# Side-chain swaps in a nanobody against an Algimonas DUF2147 protein

The target is a DUF2147 domain-containing protein from Algimonas.

Target sequence: MKLLVIAFALSAASAPAFASDSVHGLWLTEAGTGTVRVADCGDGTPCGIIETAEIPDGEPATDVNNADPAKRNEPIIGLTMLDGFEQSGDKWKKGRIYNPEDGKSYKSSIQLDDDPGVLKVKGCIAFLCQTQRWTRVEE

Starting nanobody, numbered sequentially rather than by an antibody scheme: QVQLVESGGGLVRTGGSLRLSCAASGSIFSPNIFKWYRQAPGLQREWIATITSGGVVTYASSVEGRFTGSRENEETVYLYLNNLEPEDTAVYYCEVRVPPFGLSYWGQGTQVTVSS

This is the structural model for those sequences.
Amino acid sequence: MKLLVIAFALSAASAPAFASDSVHGLWLTEAGTGTVRVADCGDGTPCGIIETAEIPDGEPATDVNNADPAKRNEPIIGLTMLDGFEQSGDKWKKGRIYNPEDGKSYKSSIQLDDDPGVLKVKGCIAFLCQTQRWTRVEE
Amino acid sequence: QVQLVESGGGLVRTGGSLRLSCAASGSIFSPNIFKWYRQAPGLQREWIATITSGGVVTYASSVEGRFTGSRENEETVYLYLNNLEPEDTAVYYCEVRVPPFGLSYWGQGTQVTVSS
Repeated sequence: MKLLVIAFALSAASAPAFASDSVHGLWLTEAGTGTVRVADCGDGTPCGIIETAEIPDGEPATDVNNADPAKRNEPIIGLTMLDGFEQSGDKWKKGRIYNPEDGKSYKSSIQLDDDPGVLKVKGCIAFLCQTQRWTRVEE
Repeated sequence: QVQLVESGGGLVRTGGSLRLSCAASGSIFSPNIFKWYRQAPGLQREWIATITSGGVVTYASSVEGRFTGSRENEETVYLYLNNLEPEDTAVYYCEVRVPPFGLSYWGQGTQVTVSS
């Protein structure tokens, strides 16, 4: 009575958490001195918020180098460091990266590396560009 | 790859002045930020000044009004120490940082000794 059909589930193995990873997550900066949380700005684009920062003894923990004097008392932790991106495939381009250590913003792009545990963060001023490799912090 | 060399330290009497220099060897990333620190024996390293890429300087309250930082170019900064007191005795260090939150390079330090 009744043949059991052996259904081999082709396990479409759930891709590991990193196979289609976005730029979202908590990222340790290349120097290891701060972490930035990248998440949706509320409009489908990524924002990066400074979550932790190493601040030397005696140095202000506020945005003292900001060009706008009204902003100089704002805490560095919680600042929007990355915003304003436009999507281009797996890359986010034409964004802004703000550096509170210098009080300056740079044109930015961000993209996962081939290793999805690494975020490439590019900053440019005029024709001069630098790329940093931020590493994912496992939570 | 990048080496920083502080110079200009020495022995000076109370009320005296010194000019410290910090110079990077080789090619250094631009724009960059320099910071000055000091460390007295048995104490933690103390931040004293930050010199932004545009040459704007911020100071620790302990030295504001007496110390002046300046930037000559992308590779060289100064710290002018005026009205020195014995408690300013320390090894003075510079650090260069590549924004944003980038790599950091340190000098070996230069000794400042203030006699009474």

All structures here are computed, and each outcome reflects a prediction about the interface rather than a measured affinity.

Variant 1. R97Y replaces the binder's Arg97, a CDR3 residue that lies against target Glu101 and forms a salt bridge with it. Predicted binding is greatly reduced relative to the starting design, which remains the current lead. Tyrosine still rests on Glu101 but, being neutral, cannot keep the salt bridge. The charge pairing therefore seems to matter more than simply filling the space.

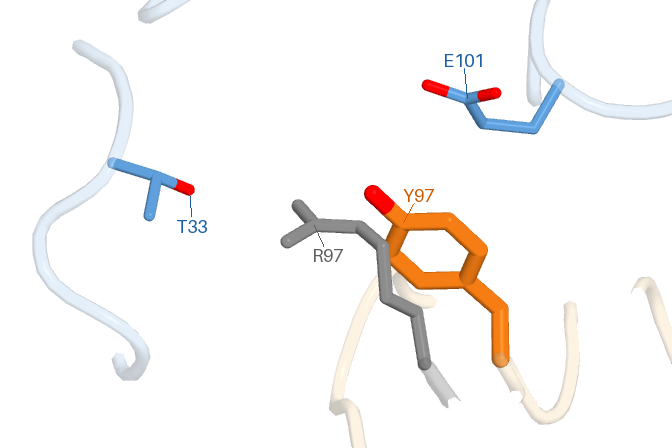
R97Y beside target Thr33 and Glu101, with the old side chain in gray, the new one in orange and target residues in blue. Throughout, dashed lines are the polar contacts of just the one model drawn; the discussion ignores those that don't recur across predictions.

Variant 2. In CDR1, P31A changes a proline that sits against target Tyr106 and Ile125. The swap is expected to enhance affinity, and this variant becomes the current lead. Alanine keeps the Tyr106 contact, while binder Phe29 reaches target Ile125 and binder Thr58 meets target Pro60. Removing the rigid proline ring may let the loop settle more comfortably.

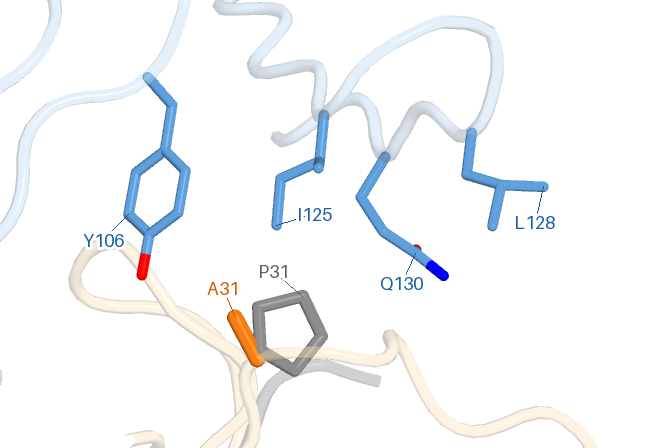
P31A with target Tyr106, Ile125, Leu128 and Gln130.

Variant 3. I33K puts lysine in place of a CDR1 isoleucine that rests on target Glu101 and Asp102. This is expected to be a much weaker binder, and the swap is dropped. No reliable binding arrangement emerges, so there are no new contacts to interpret. A positive charge might seem to suit two acidic neighbours, but isoleucine's compact nonpolar surface probably provides a fit that flexible lysine cannot.

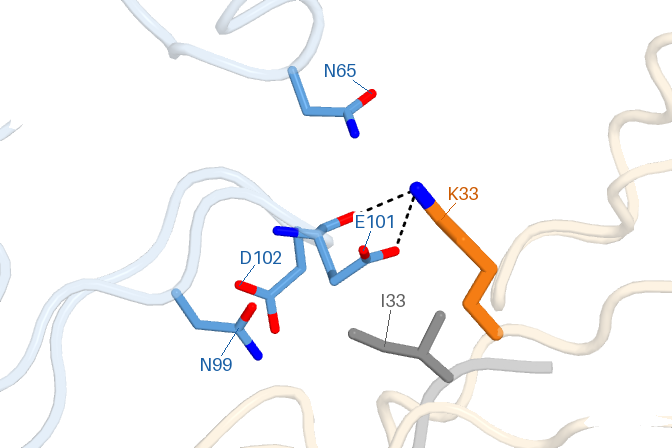
I33K with target Asn65, Asn99, Glu101 and Asp102.

Variant 4. T52K alters a CDR2 threonine in contact with target Asp102. Predicted binding is sharply reduced, so threonine stays. The lysine hydrogen-bonds to target Asn65, but the nanobody shifts, and its framework residues Tyr37 and Trp47 lose contacts around target Pro56 and Pro60. The long side chain may not fit without displacing the rest of the interface.

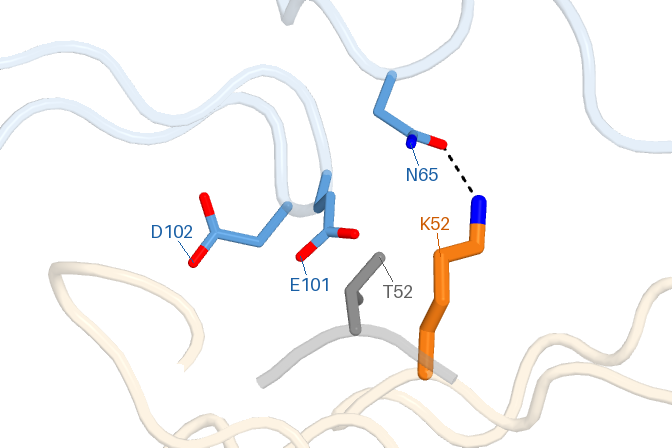
T52K near target Asn65, Glu101 and Asp102.

Variant 5. G54I adds a side chain to a CDR2 glycine that only grazes target Asp102 and Lys104. It is expected to reduce affinity and is not kept. Isoleucine merely brushes Lys104, while binder Thr52 loses its packing against Asp102 and binder Ser53 loses its backbone hydrogen bond to that residue. Branching close to the backbone may disturb the loop while adding little contact.

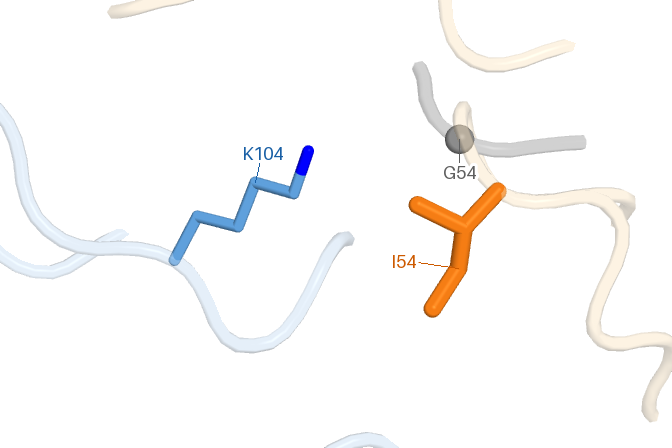
G54I beside target Lys104.

Variant 6. V56R replaces a CDR2 valine that just reaches target Asn65. Predicted binding is improved, making P31A/V56R the current lead. Arginine lies along target Asn65 and Arg72 and hydrogen-bonds to the backbone of target Val64. Elsewhere, binder Tyr37 gains a hydrogen bond to target Glu59 as binder Thr50 loses one. The longer reach likely outweighs the cost of bringing two positive charges close together.

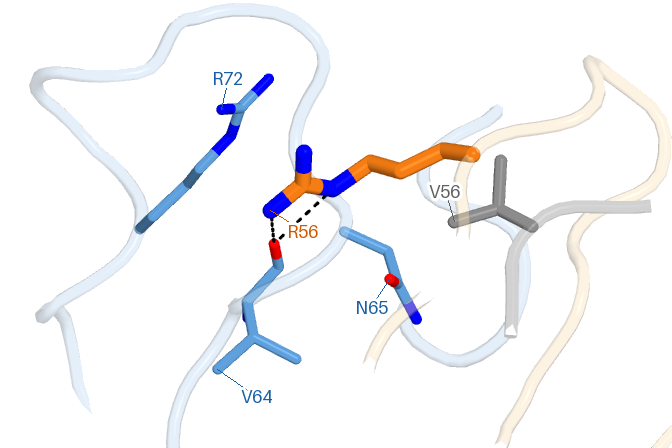
V56R with target Val64, Asn65 and Arg72.

Variant 7. S30D/S53M changes two binder serines. Ser30 in CDR1 has no consistent partner, whereas Ser53 in CDR2 hydrogen-bonds to target Asp102 and Lys104. The pair is expected to reduce affinity greatly, and neither swap is retained. Asp30 finds no steady contact either, and Met53 leans on Lys104 without the hydrogen bonds. Losing those bonds is a plausible cause, though the two swaps cannot be judged separately.

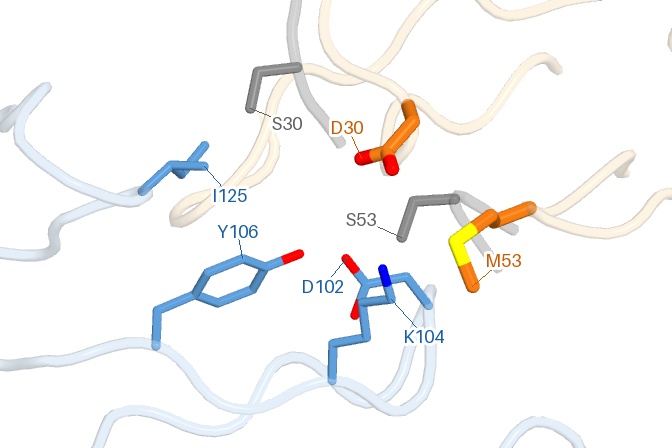
S30D/S53M with target Asp102, Lys104, Tyr106 and Ile125.

Variant 8. T52N exchanges the CDR2 threonine, which in the current lead touches both target Asn65 and Asp102. The result is expected to be a far weaker binder and is set aside. Asparagine contacts only Asp102, and binder Arg56 also loses its hold on Asn65. Since lysine fared poorly too, threonine's small branched shape may be what fits between these target residues.

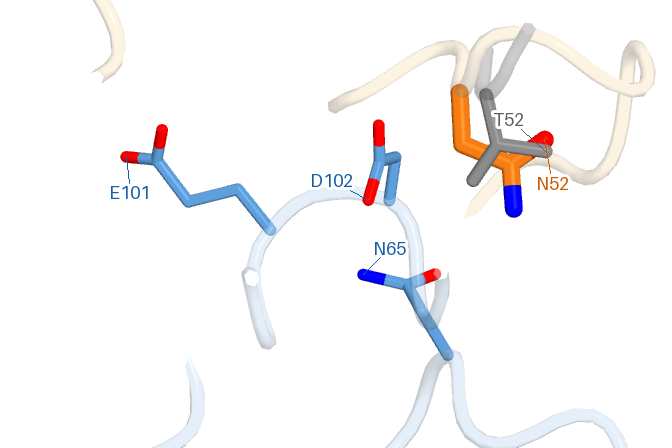
T52N near target Asn65, Glu101 and Asp102.

Variant 9. S30Q/L103M combines swaps at binder Ser30, which has no steady target contact, and CDR3 Leu103, which skims target Gln130. Predicted binding is essentially unchanged, and the current lead stands. Gln30 lightly touches target Ile125 and Ala126, and Met103 skims Gln130 as leucine did. Both positions appear too peripheral for these swaps to matter much.

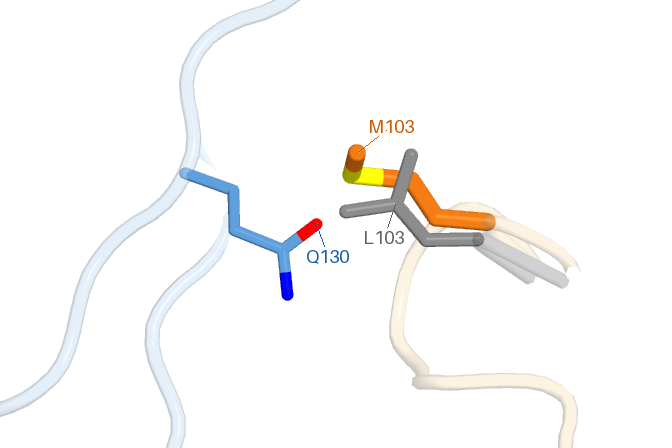
L103M beside target Gln130.

Variant 10. F29Y/G54N alters CDR1 Phe29, now in faint contact with target Leu128, and CDR2 Gly54, at the edge of target Asp102 and Lys104. Predicted binding is reduced, so both swaps are discarded. Tyr29 settles against target Ile125, Leu128 and Gln130, but Asn54 has no steady partner, and binder Thr52 and Ser53 each lose an interaction with Asp102. The same losses accompanied G54I, which points toward position 54 without isolating it.

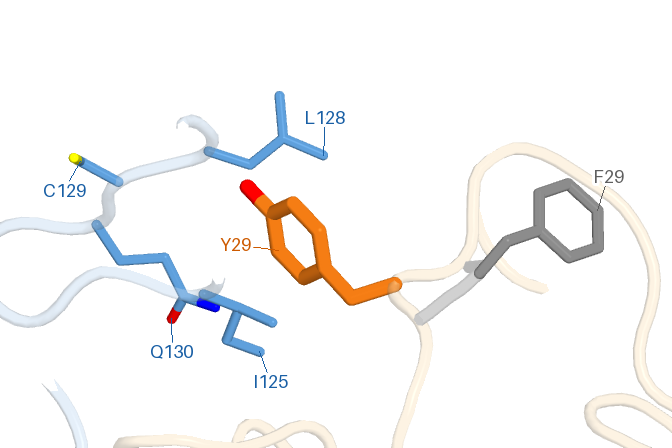
F29Y with target Ile125, Leu128, Cys129 and Gln130.

Variant 11. R56T replaces the CDR2 arginine that bonds to the backbone of target Val64 and lies against target Asn65 and Arg72. A large reduction in affinity is expected, and arginine stays. Threonine makes no lasting contact with the target, and binder Thr52 slips off Asn65. Like the original valine, threonine is probably too short to engage this patch.

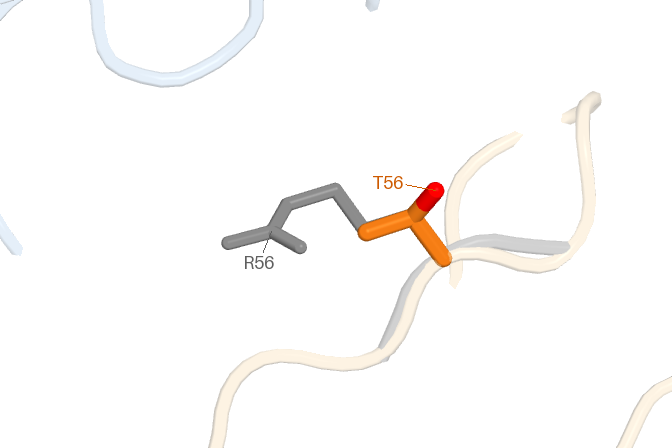
R56T, with the old binder laid onto the new pose and no target residue close enough to draw.

Variant 12. R56S/F101G changes that same arginine together with CDR3 Phe101, whose ring lies across target strand residues Ile97, Val121, Lys122, Gly123, Gln130 and Gln132. This is expected to be a much weaker binder, leaving the current lead in place. The nanobody cannot be placed on the target with confidence. Trimming both side chains presumably removes two separate supports, but the share due to each is unknown.

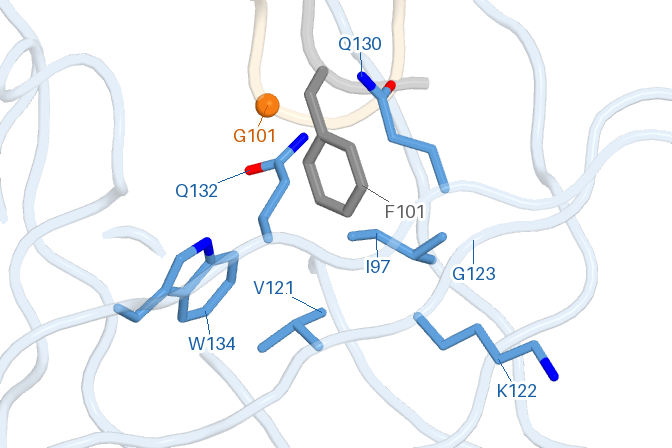
F101G with target Ile97, Val121, Lys122, Gly123, Gln130, Gln132 and Trp134.

Variant 13. I33T puts a smaller, more polar residue where binder Ile33 meets target Glu101 and Asp102. The swap is expected to reduce affinity and is not carried forward. Threonine only grazes the two acids, and binder Ser53 loses its hydrogen bonds to Asp102. Together with I33K, this suggests that nonpolar bulk here supports the polar contacts nearby.

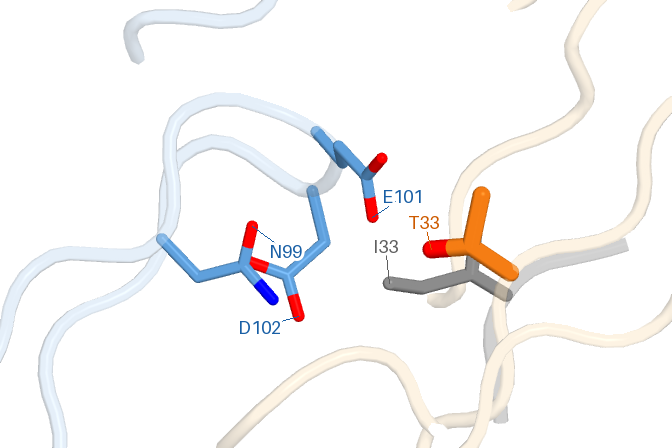
I33T near target Asn99, Glu101 and Asp102.

Variant 14. G54W/L103Q replaces two lightly engaged binder residues: Gly54, near target Asp102 and Lys104, and Leu103, near target Gln130. Predicted binding is improved, and both swaps join the current lead. Trp54 rests on target Ala67 and Lys104 and hydrogen-bonds to the Asp102 backbone, although binder Ser53 gives up its bond to Lys104. Gln103 has no steady contact. Tryptophan, offering both a flat surface and a hydrogen-bond donor, is the likelier contributor, but neither swap is tested alone.

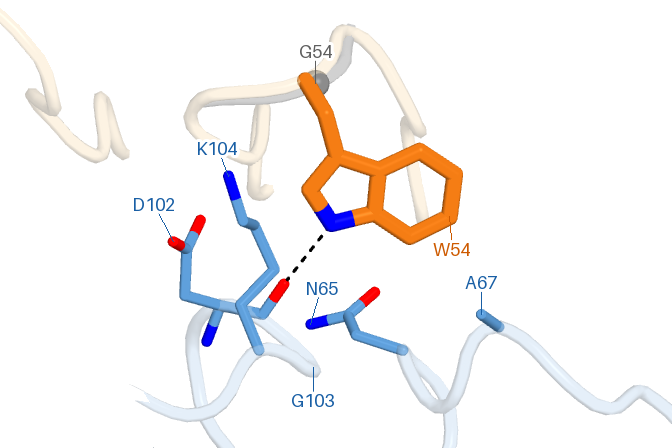
G54W with target Asn65, Ala67, Asp102, Gly103 and Lys104.

Variant 15. S53G/R97N changes binder Ser53, hydrogen-bonded to target Asp102, and binder Arg97, salt-bridged to target Glu101. Predicted binding is greatly reduced, and the pair is dropped. Gly53 has no steady contact, Asn97 scarcely reaches Glu101, and binder Trp54 comes away from target Ala67. A loosened grip on the acidic loop is the likely reason, consistent with variants 1 and 7.

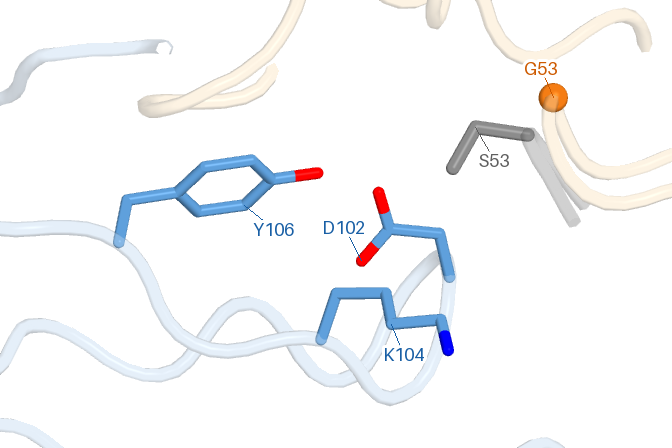
S53G near target Asp102, Lys104 and Tyr106.

Variant 16. T50K/F101D introduces charges at CDR2 Thr50, which brushes target Asn65 and Glu101, and at binder Phe101, which covers the target strands around Val121 and Gly123. The variant is expected to be a far weaker binder and is not adopted. Its position on the target is too uncertain to assign contacts. Aspartate is probably a poor substitute for a well-packed nonpolar ring, though the lysine may also contribute.

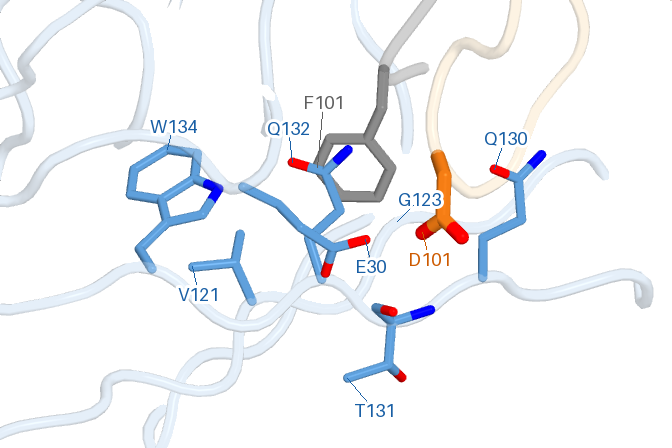
F101D, laid onto the earlier design's pose, with target Glu30, Val121, Gly123, Gln130, Thr131, Gln132 and Trp134.

Variant 17. R56L/F101L puts leucine at binder Arg56, which engages target Val64, Asn65 and Arg72, and at binder Phe101 on the target strands. Predicted binding is about unchanged, so the current lead is kept. Leu56 still lies against Asn65 and Arg72, without the bond to Val64. Leu101 contacts target Ile97, Gly123, Gln130, Thr131 and Gln132, and its backbone hydrogen-bonds to Gln130. Leucine seems large enough at both sites, although opposing effects could be cancelling.

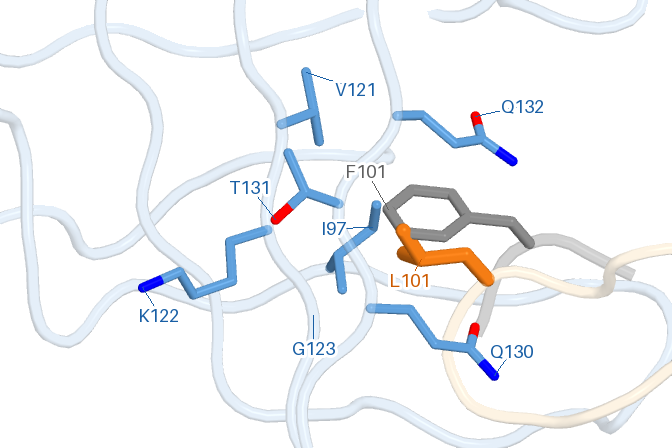
F101L with target Ile97, Val121, Lys122, Gly123, Gln130, Thr131 and Gln132.

Variant 18. R56Y places an aromatic ring where the binder's arginine meets target Val64, Asn65 and Arg72. Affinity is expected to stay much the same, and arginine is retained. Tyrosine rests against Asn65 and Arg72 and forms a hydrogen bond to Arg72. This suggests that reach and packing matter more here than positive charge.

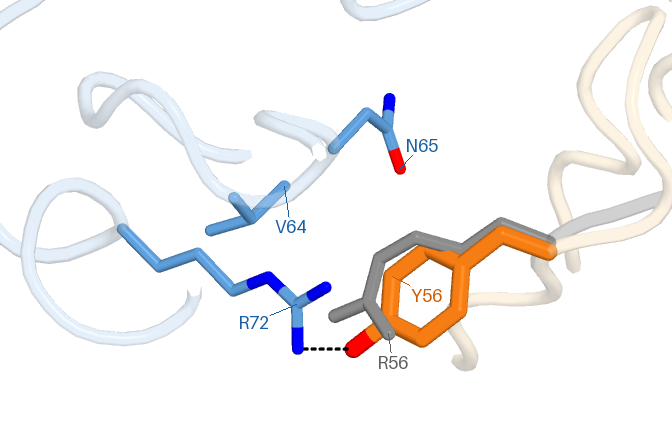
R56Y with target Val64, Asn65 and Arg72.

The best design overall is variant 14, carrying P31A/G54W/V56R/L103Q. It is expected to be a much stronger binder than the starting nanobody, and its interface is predicted with confidence.

Final sequence: QVQLVESGGGLVRTGGSLRLSCAASGSIFSANIFKWYRQAPGLQREWIATITSWGRVTYASSVEGRFTGSRENEETVYLYLNNLEPEDTAVYYCEVRVPPFGQSYWGQGTQVTVSS

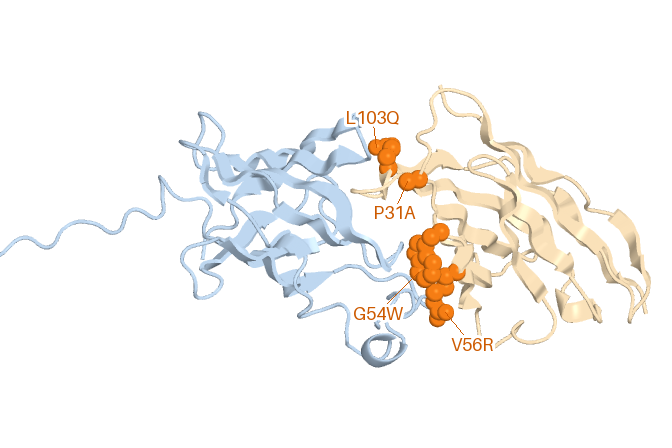
The whole final complex, with the target in pale blue, the binder in pale orange and side chains that differ from the start as orange spheres.

The predictions favor a binder that closely surrounds the target's acidic loop at Glu101 and Asp102. On the binder, this means positive charge at Arg97, nonpolar bulk at Ile33, a compact threonine at 52 and, probably, a small hydrogen-bonding serine at 53. Binder Lys35, never varied, adds salt bridges to target Glu59 and Glu101.

Around that core, the predictions favor side chains large enough to cover the neighbouring surfaces. Binder position 56 should reach target Asn65 and Arg72, as arginine, tyrosine and apparently leucine do. Beside binder Pro99 and Pro100, position 101 suits a substantial hydrophobic residue, such as phenylalanine or leucine, against the target strands. Alanine is preferred to proline at binder position 31, and tryptophan at 54 is favored in combination with glutamine at 103.

The binder swaps to avoid are lysine or threonine at 33, lysine or asparagine at 52, isoleucine at 54, short side chains at 56 and loss of the charge at 97. Replacing Ser53, or putting glycine or aspartate at 101, is also disfavored, though only paired swaps show this. Nearby acidic residues are not reason enough to add a positive charge, since predicted binding appears to depend on how well the side chain fits.